Target, the C-glycoside deglycosidase beta subunit from Eubacterium cellulosolvens: MEKQVIQSVGFRNIKNGNGEITGFQFKVKLPYYRGVFLSQIRPGTLFVDGQKIEKDQITWTINGEEYTNQEMRGDFKTHWATTKPAVLKVKMPGGLAQGYHDLKYGFCFTSSYMPPIIQDGLDPDKESMVYMPEFGHHVNERRLLIV

Starting design, a 77-residue minibinder: SKVAEMRKESLLDLRQDVKDLIKNSKKEPKEEVIISAEEIIRKLQSVKKDVNPKLRRIAIMNIRILKKFLKRVKASQ

The two are predicted to dock like this:
Amino acid sequence: MEKQVIQSVGFRNIKNGNGEITGFQFKVKLPYYRGVFLSQIRPGTLFVDGQKIEKDQITWTINGEEYTNQEMRGDFKTHWATTKPAVLKVKMPGGLAQGYHDLKYGFCFTSSYMPPIIQDGLDPDKESMVYMPEFGHHVNERRLLIV
Amino acid sequence: SKVAEMRKESLLDLRQDVKDLIKNSKKEPKEEVIISAEEIIRKLQSVKKDVNPKLRRIAIMNIRILKKFLKRVKASQ
Repeated sequence: MEKQVIQSVGFRNIKNGNGEITGFQFKVKLPYYRGVFLSQIRPGTLFVDGQKIEKDQITWTINGEEYTNQEMRGDFKTHWATTKPAVLKVKMPGGLAQGYHDLKYGFCFTSSYMPPIIQDGLDPDKESMVYMPEFGHHVNERRLLIV
Repeated sequence: SKVAEMRKESLLDLRQDVKDLIKNSKKEPKEEVIISAEEIIRKLQSVKKDVNPKLRRIAIMNIRILKKFLKRVKASQ
């Protein structure tokens, strides 16, 4: 099952100013008909080659600014457009080996039509959401190359 | 083989990435377009090594397309 949430461009290791690989990045697109505010995003769990990556290892870069999950949860003013991929940067000393990796990642997002208790309890890692296109399961599995 | 099928799928993804990058290039910062183009070229160079001649030609053509595109992007401004 392949949805185009995970982008094939932008999957690479990240180097710091000393040339050390500090992690890797990948891009995701918002699978919606309009943009959302950052507070609407509910980041899911990342798996790389079956290995779980903790959510606090991941930051989101949107409109050139980097956010933690907590920073996004509290940001009701910054807008993420459907036309601009977000860059998810994963802290991982040494990064990923050259070659193919299987990525499994997804997220969900809230809308103003949800009651507050549903918005607060929305869990991108569970299948129990009411299915509608805007609230559907946005989990994507892709095999991508590090060079 | 399974590796060959993986490489074919990766090549087709990369071919689409070439089209998308060029189509959307004016909507992105110049530096990001260059980084993305160079990344795609490196990936195409890696993939072409182990695909059949028909797929290898597709990889080579897309490398040439991107190199020409990069020359134009770097010359703009």

The site spanned strands and loops of the target and was met by two binder helices. On helix 1, M6, R7 and S10 lay against target Y100, while E9 and D13 formed salt bridges with target R143 and R142, respectively. Farther along, D17 and K27 reached target S8 and K84. On helix 2, E39 paired with target R12, I40 rested on target V9, and K43 hydrogen-bonded to the target backbone.

All structures and binding outcomes below were computational estimates, and none was measured.

## Round 1: S36D

According to the structural model, S36D increased binding to the target. On helix 2, serine had only grazed target V9 and K27. Aspartate settled against V9 and formed salt bridges with target R12 and K27, suggesting that its negative charge suited this basic patch. The variant became the parent sequence, the basis for subsequent replacements and comparisons.

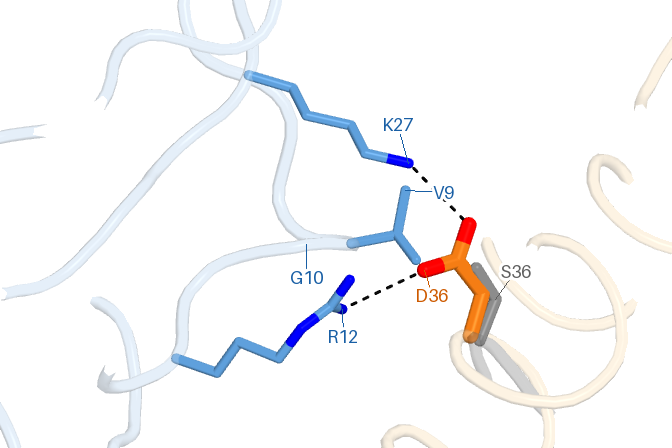
S36D beside target V9, G10, R12 and K27, with the old side chain gray, the new one orange and target residues blue. These views use one predicted model apiece and draw its polar contacts as dashes; the description keeps to bonds found in a majority of the models.

## Round 2: S10Y

If tested, S10Y was expected to come out behind the parent sequence. Serine on helix 1 had contacted target Y100, whereas tyrosine also reached target L144 and L145 and hydrogen-bonded to the L145 backbone. However, binder M6 lost contact with Y100, and binder R7 came near the like-charged target R143. These costs may have outweighed the gains, and the replacement was dropped.

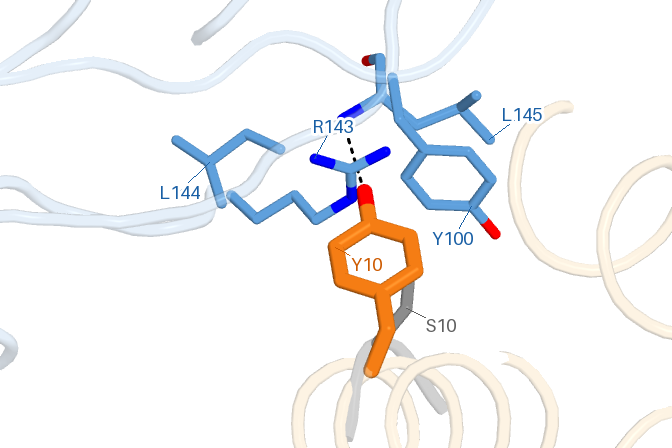
S10Y with target Y100, R143, L144 and L145.

## Round 3: R42D

The predicted effect of R42D on binding was neutral. Arginine and aspartate alike only brushed target V147 from helix 2, which probably explained why reversing the charge mattered little. Small shifts elsewhere, including a hydrogen bond from binder S10 to target Y100, brought no net benefit. R42 was retained.

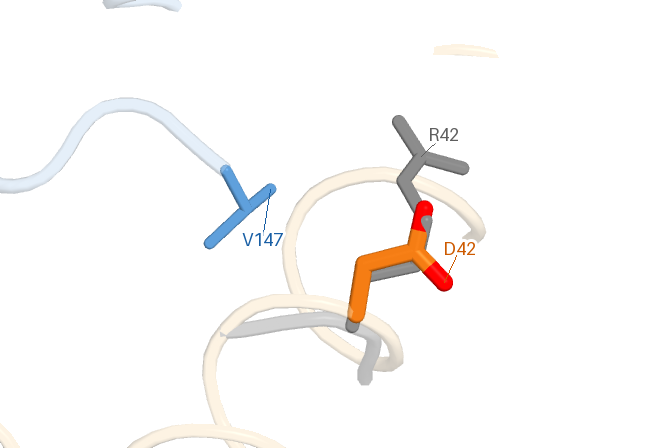
R42D with target V147.

## Round 4: R42L

Computed against the parent sequence, R42L was flat for binding. Leucine, like arginine, made only glancing contact with target V147, apparently burying too little hydrophobic surface to help. The parent sequence was unchanged.

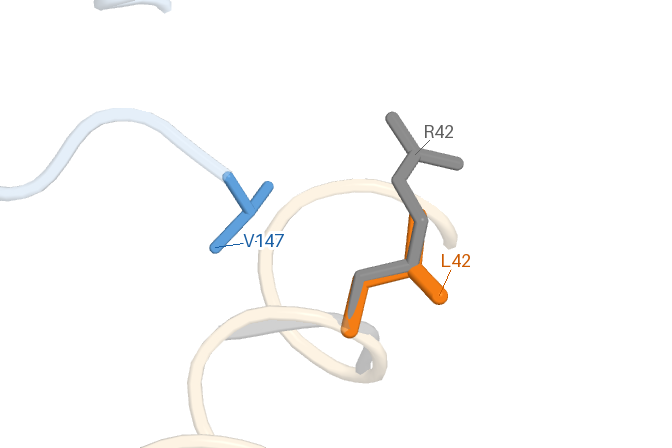
R42L with target V147.

## Round 5: K43T

The model indicated that K43T greatly decreased binding. From helix 2, lysine had hydrogen-bonded to the backbone of target F11 and L145 while lying along target L145 and V147. With threonine, the binder could not be placed reliably. The short side chain presumably could not reach the same backbone groups, and K43 was kept.

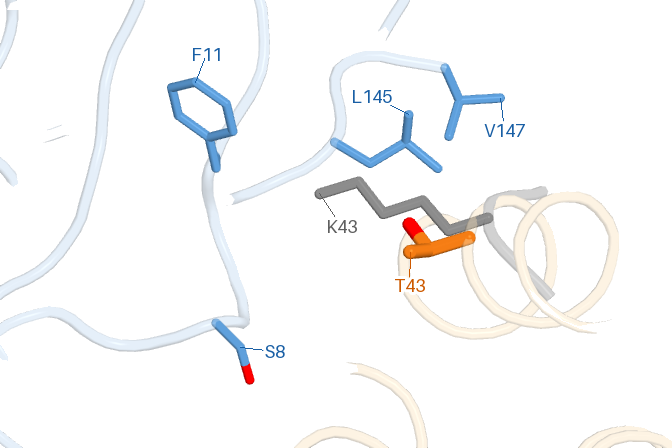
K43T with target S8, F11, L145 and V147.

## Round 6: I35W

In a test, I35W would be expected to fall far behind the parent sequence. Isoleucine on helix 2 had scarcely met target R12, whereas tryptophan pressed against it. Binder E32 gained a salt bridge with target K27, but binder K2 approached the like-charged target R143. The bulky ring may have disturbed the fit, although the contacts did not explain so large a loss. The replacement was discarded.

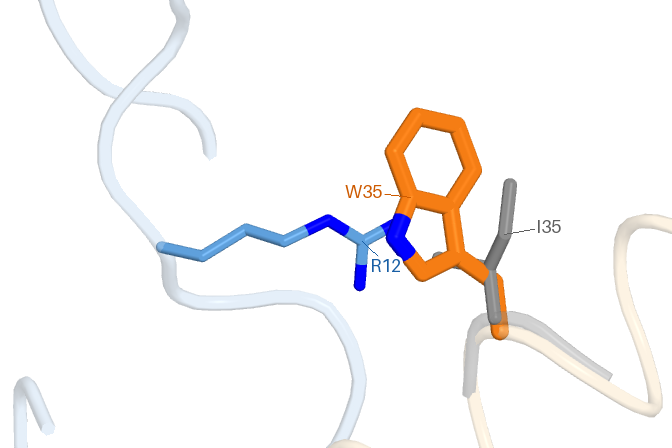
I35W with target R12.

## Round 7: M6E+D50Q

The modelled effect of M6E+D50Q on binding was slightly favorable. On helix 1, methionine had touched target Y100 and R143; glutamate gave up Y100 but stayed against R143 and formed a salt bridge with it. On helix 2, aspartate had made no consistent contact, whereas glutamine hydrogen-bonded to Y100. Either polar interaction could have helped, since neither replacement was tried alone. Both entered the parent sequence.

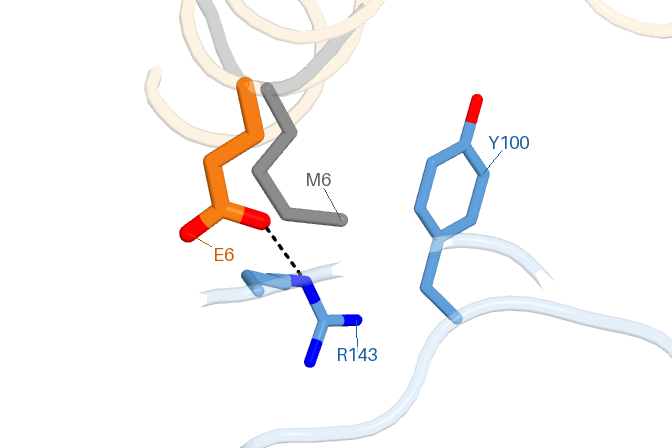
M6E with target Y100 and R143.

## Round 8: D36Y+E39Q

Relative to the parent sequence, the computed outcome of D36Y+E39Q was strongly negative for binding. Both helix 2 acids had paired with target R12, with D36 also engaging target K27 and E39 hydrogen-bonding to the backbone of target G10. The variant had no dependable binding geometry. Loss of charge complementarity was a likely cause, though tyrosine's bulk may have contributed and the two replacements could not be separated. Both acids were retained.

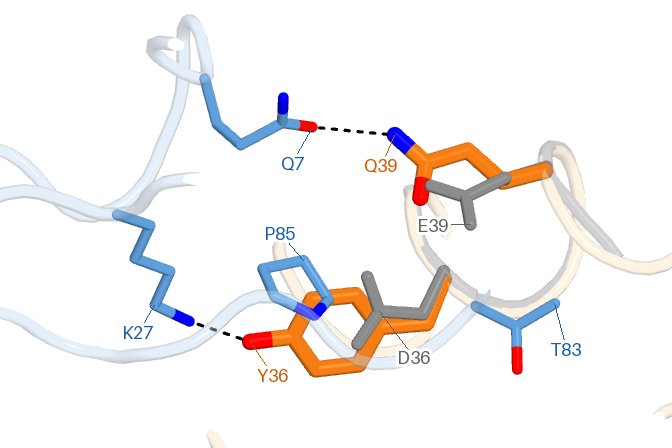
D36Y+E39Q, with the old binder overlaid on the new pose, and target Q7, K27, T83 and P85.

## Round 9: R42V

According to the structural model, R42V decreased binding. Valine sat against target V147, which arginine had only skimmed, but this closer hydrophobic contact did not explain why it fared worse when aspartate and leucine had been tolerated. R42 stayed.

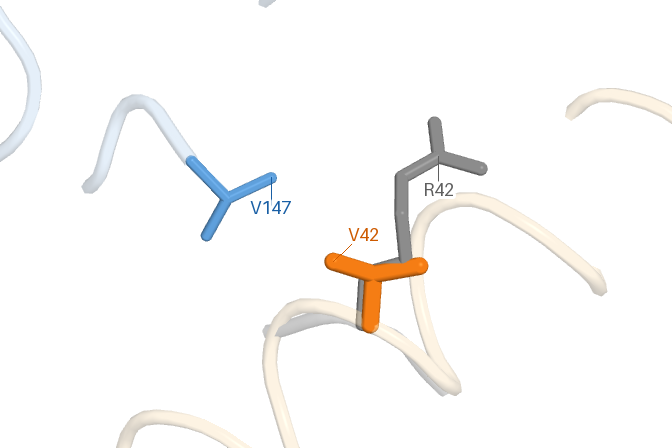
R42V with target V147.

## Round 10: S10E

If tested, S10E was expected to finish level with the parent sequence. Serine now made only marginal contact with target Y100, whereas glutamate lay against it and formed a hydrogen bond. This and other gains were apparently offset, as binder E6 lost its salt bridge with target R143, and binder K43 and Q50 lost hydrogen bonds to target F11 and Y100, respectively. The replacement was not kept.

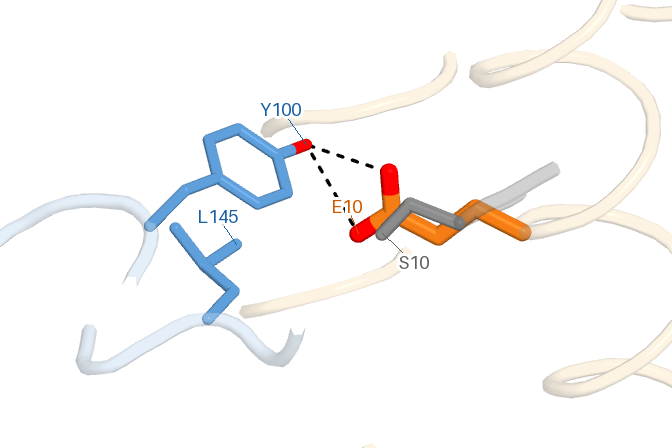
S10E with target Y100 and L145.

## Round 11: S10Y

On the current parent sequence, the predicted effect of S10Y on binding was slightly favorable. In place of serine's faint contact with target Y100, tyrosine again covered target Y100, L144 and L145 and hydrogen-bonded to the L145 backbone. The disturbances of round 2 did not recur, suggesting that M6E+D50Q had let the interface accommodate the ring. S10Y was carried forward.

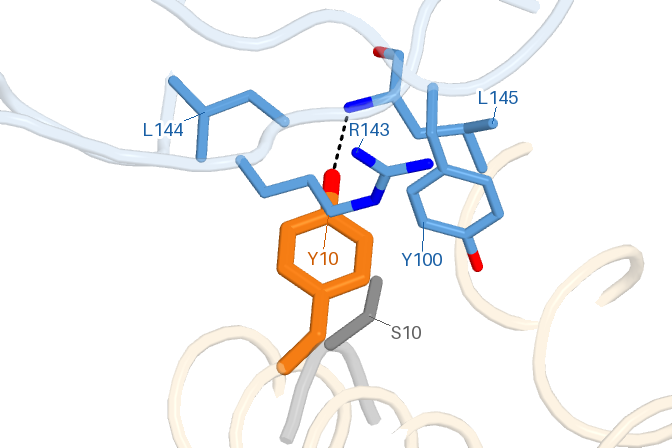
S10Y with target Y100, R143, L144 and L145.

## Round 12: I35R

Computed against the parent sequence, I35R was negative for binding. Isoleucine by now rested on target R12, and arginine kept that contact but brought positive charges together. Binder E32 gained salt bridges with target R12 and K27, while binder E6 lost its bridge with target R143 and binder Q50 its packing against target Y100. Together with I35W, this suggested that larger side chains fitted poorly here, with repulsion a possible added cost. I35 was retained.

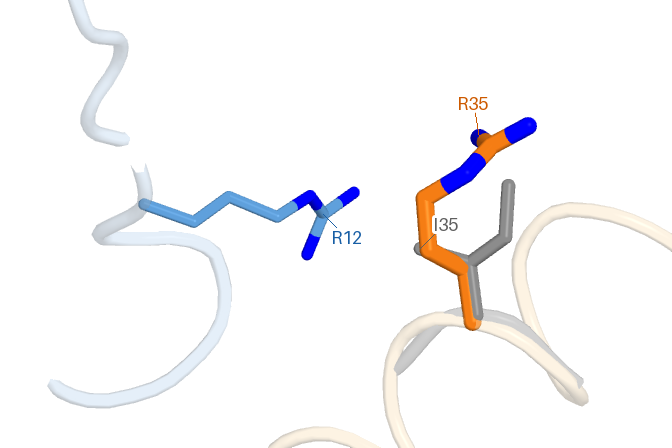
I35R with target R12.

## Round 13: D13Q

The model indicated that D13Q increased binding. Aspartate on helix 1 had formed a salt bridge with target R142. Glutamine held R142 through a hydrogen bond and also lay against target S8, so its extra reach may have been worth more than the lost charge. D13Q joined the parent sequence.

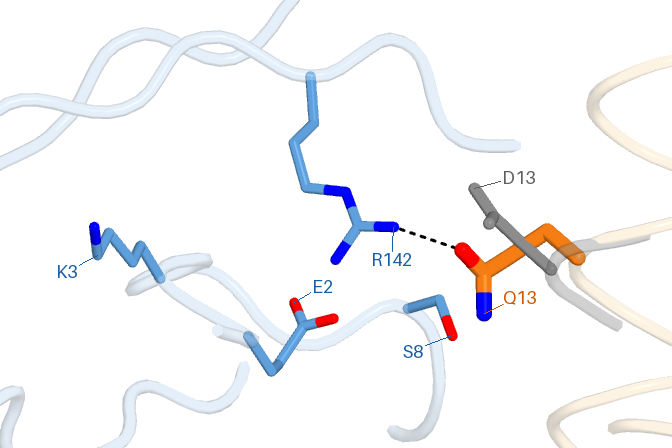
D13Q with target E2, K3, S8 and R142.

## Round 14: R7W

In a test, R7W would be expected to trail the parent sequence by a wide margin. Both side chains lay against target Y100 from helix 1. Some contacts appeared elsewhere, including binder E6 against Y100, but binder Q50 lost its hydrogen bond to that residue. The rigid ring may have crowded this region, although the size of the loss remained unexplained. R7 was kept.

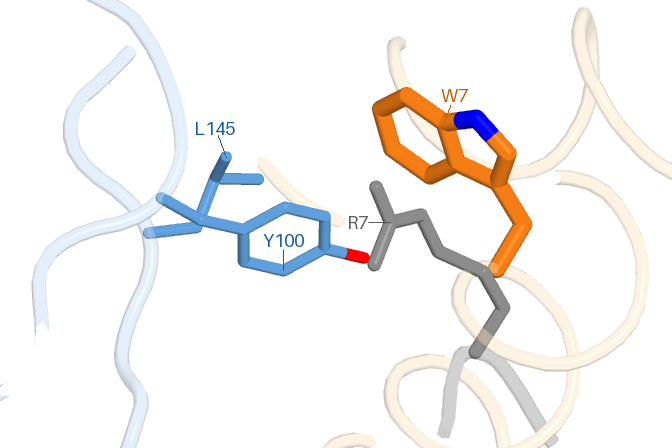
R7W with target Y100 and L145.

## Round 15: K27Q

The predicted effect of binder K27Q on binding was neutral. This helix 1 lysine had hydrogen-bonded through its backbone to target K84, which glutamine hardly touched. New contacts, including a salt bridge from binder E28 to K84, may have compensated. The parent sequence was unchanged.

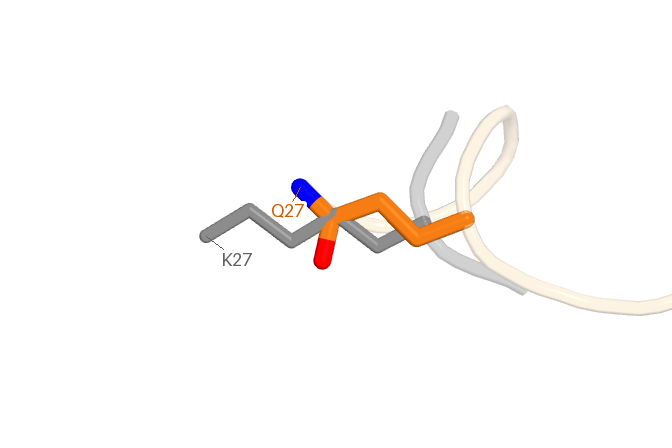
Binder K27Q, with no target residue near enough to be drawn.

## Final design and target preferences

The best design carried M6E+S10Y+D13Q+S36D+D50Q. It had a confidently modelled interface and was predicted to bind far better than the starting design.

Final sequence: SKVAEERKEYLLQLRQDVKDLIKNSKKEPKEEVIIDAEEIIRKLQSVKKQVNPKLRRIAIMNIRILKKFLKRVKASQ

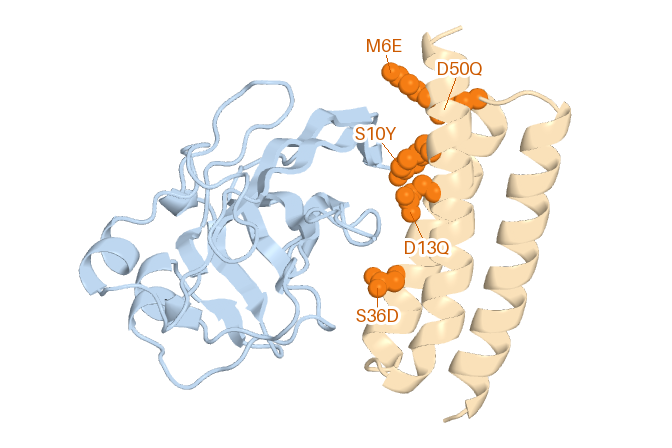
The final complex, with the target pale blue, the binder pale orange and side chains that differ from the start as orange spheres.

On helix 2, the predictions favored acids at binder positions 36 and 39, facing the basic patch of target R12 and K27, and a long lysine at 43 to reach the backbone of target F11 and L145. Binder I40 and D17 flanked target V9 but were never varied.

Around target Y100 and R143, they favored arginine at binder position 7 and, slightly, glutamate at 6 combined with glutamine at 50. Tyrosine at 10, spanning target Y100, L144 and L145, added a little only with that pair present. At binder position 13, glutamine was preferred to aspartate despite the neighboring target R142.

The predictions argued against shortening binder K43, replacing both acids at 36 and 39, and introducing tryptophan at 7, tryptophan or arginine at 35, or valine at 42. The other replacements at binder positions 27 and 42 offered no predicted gain.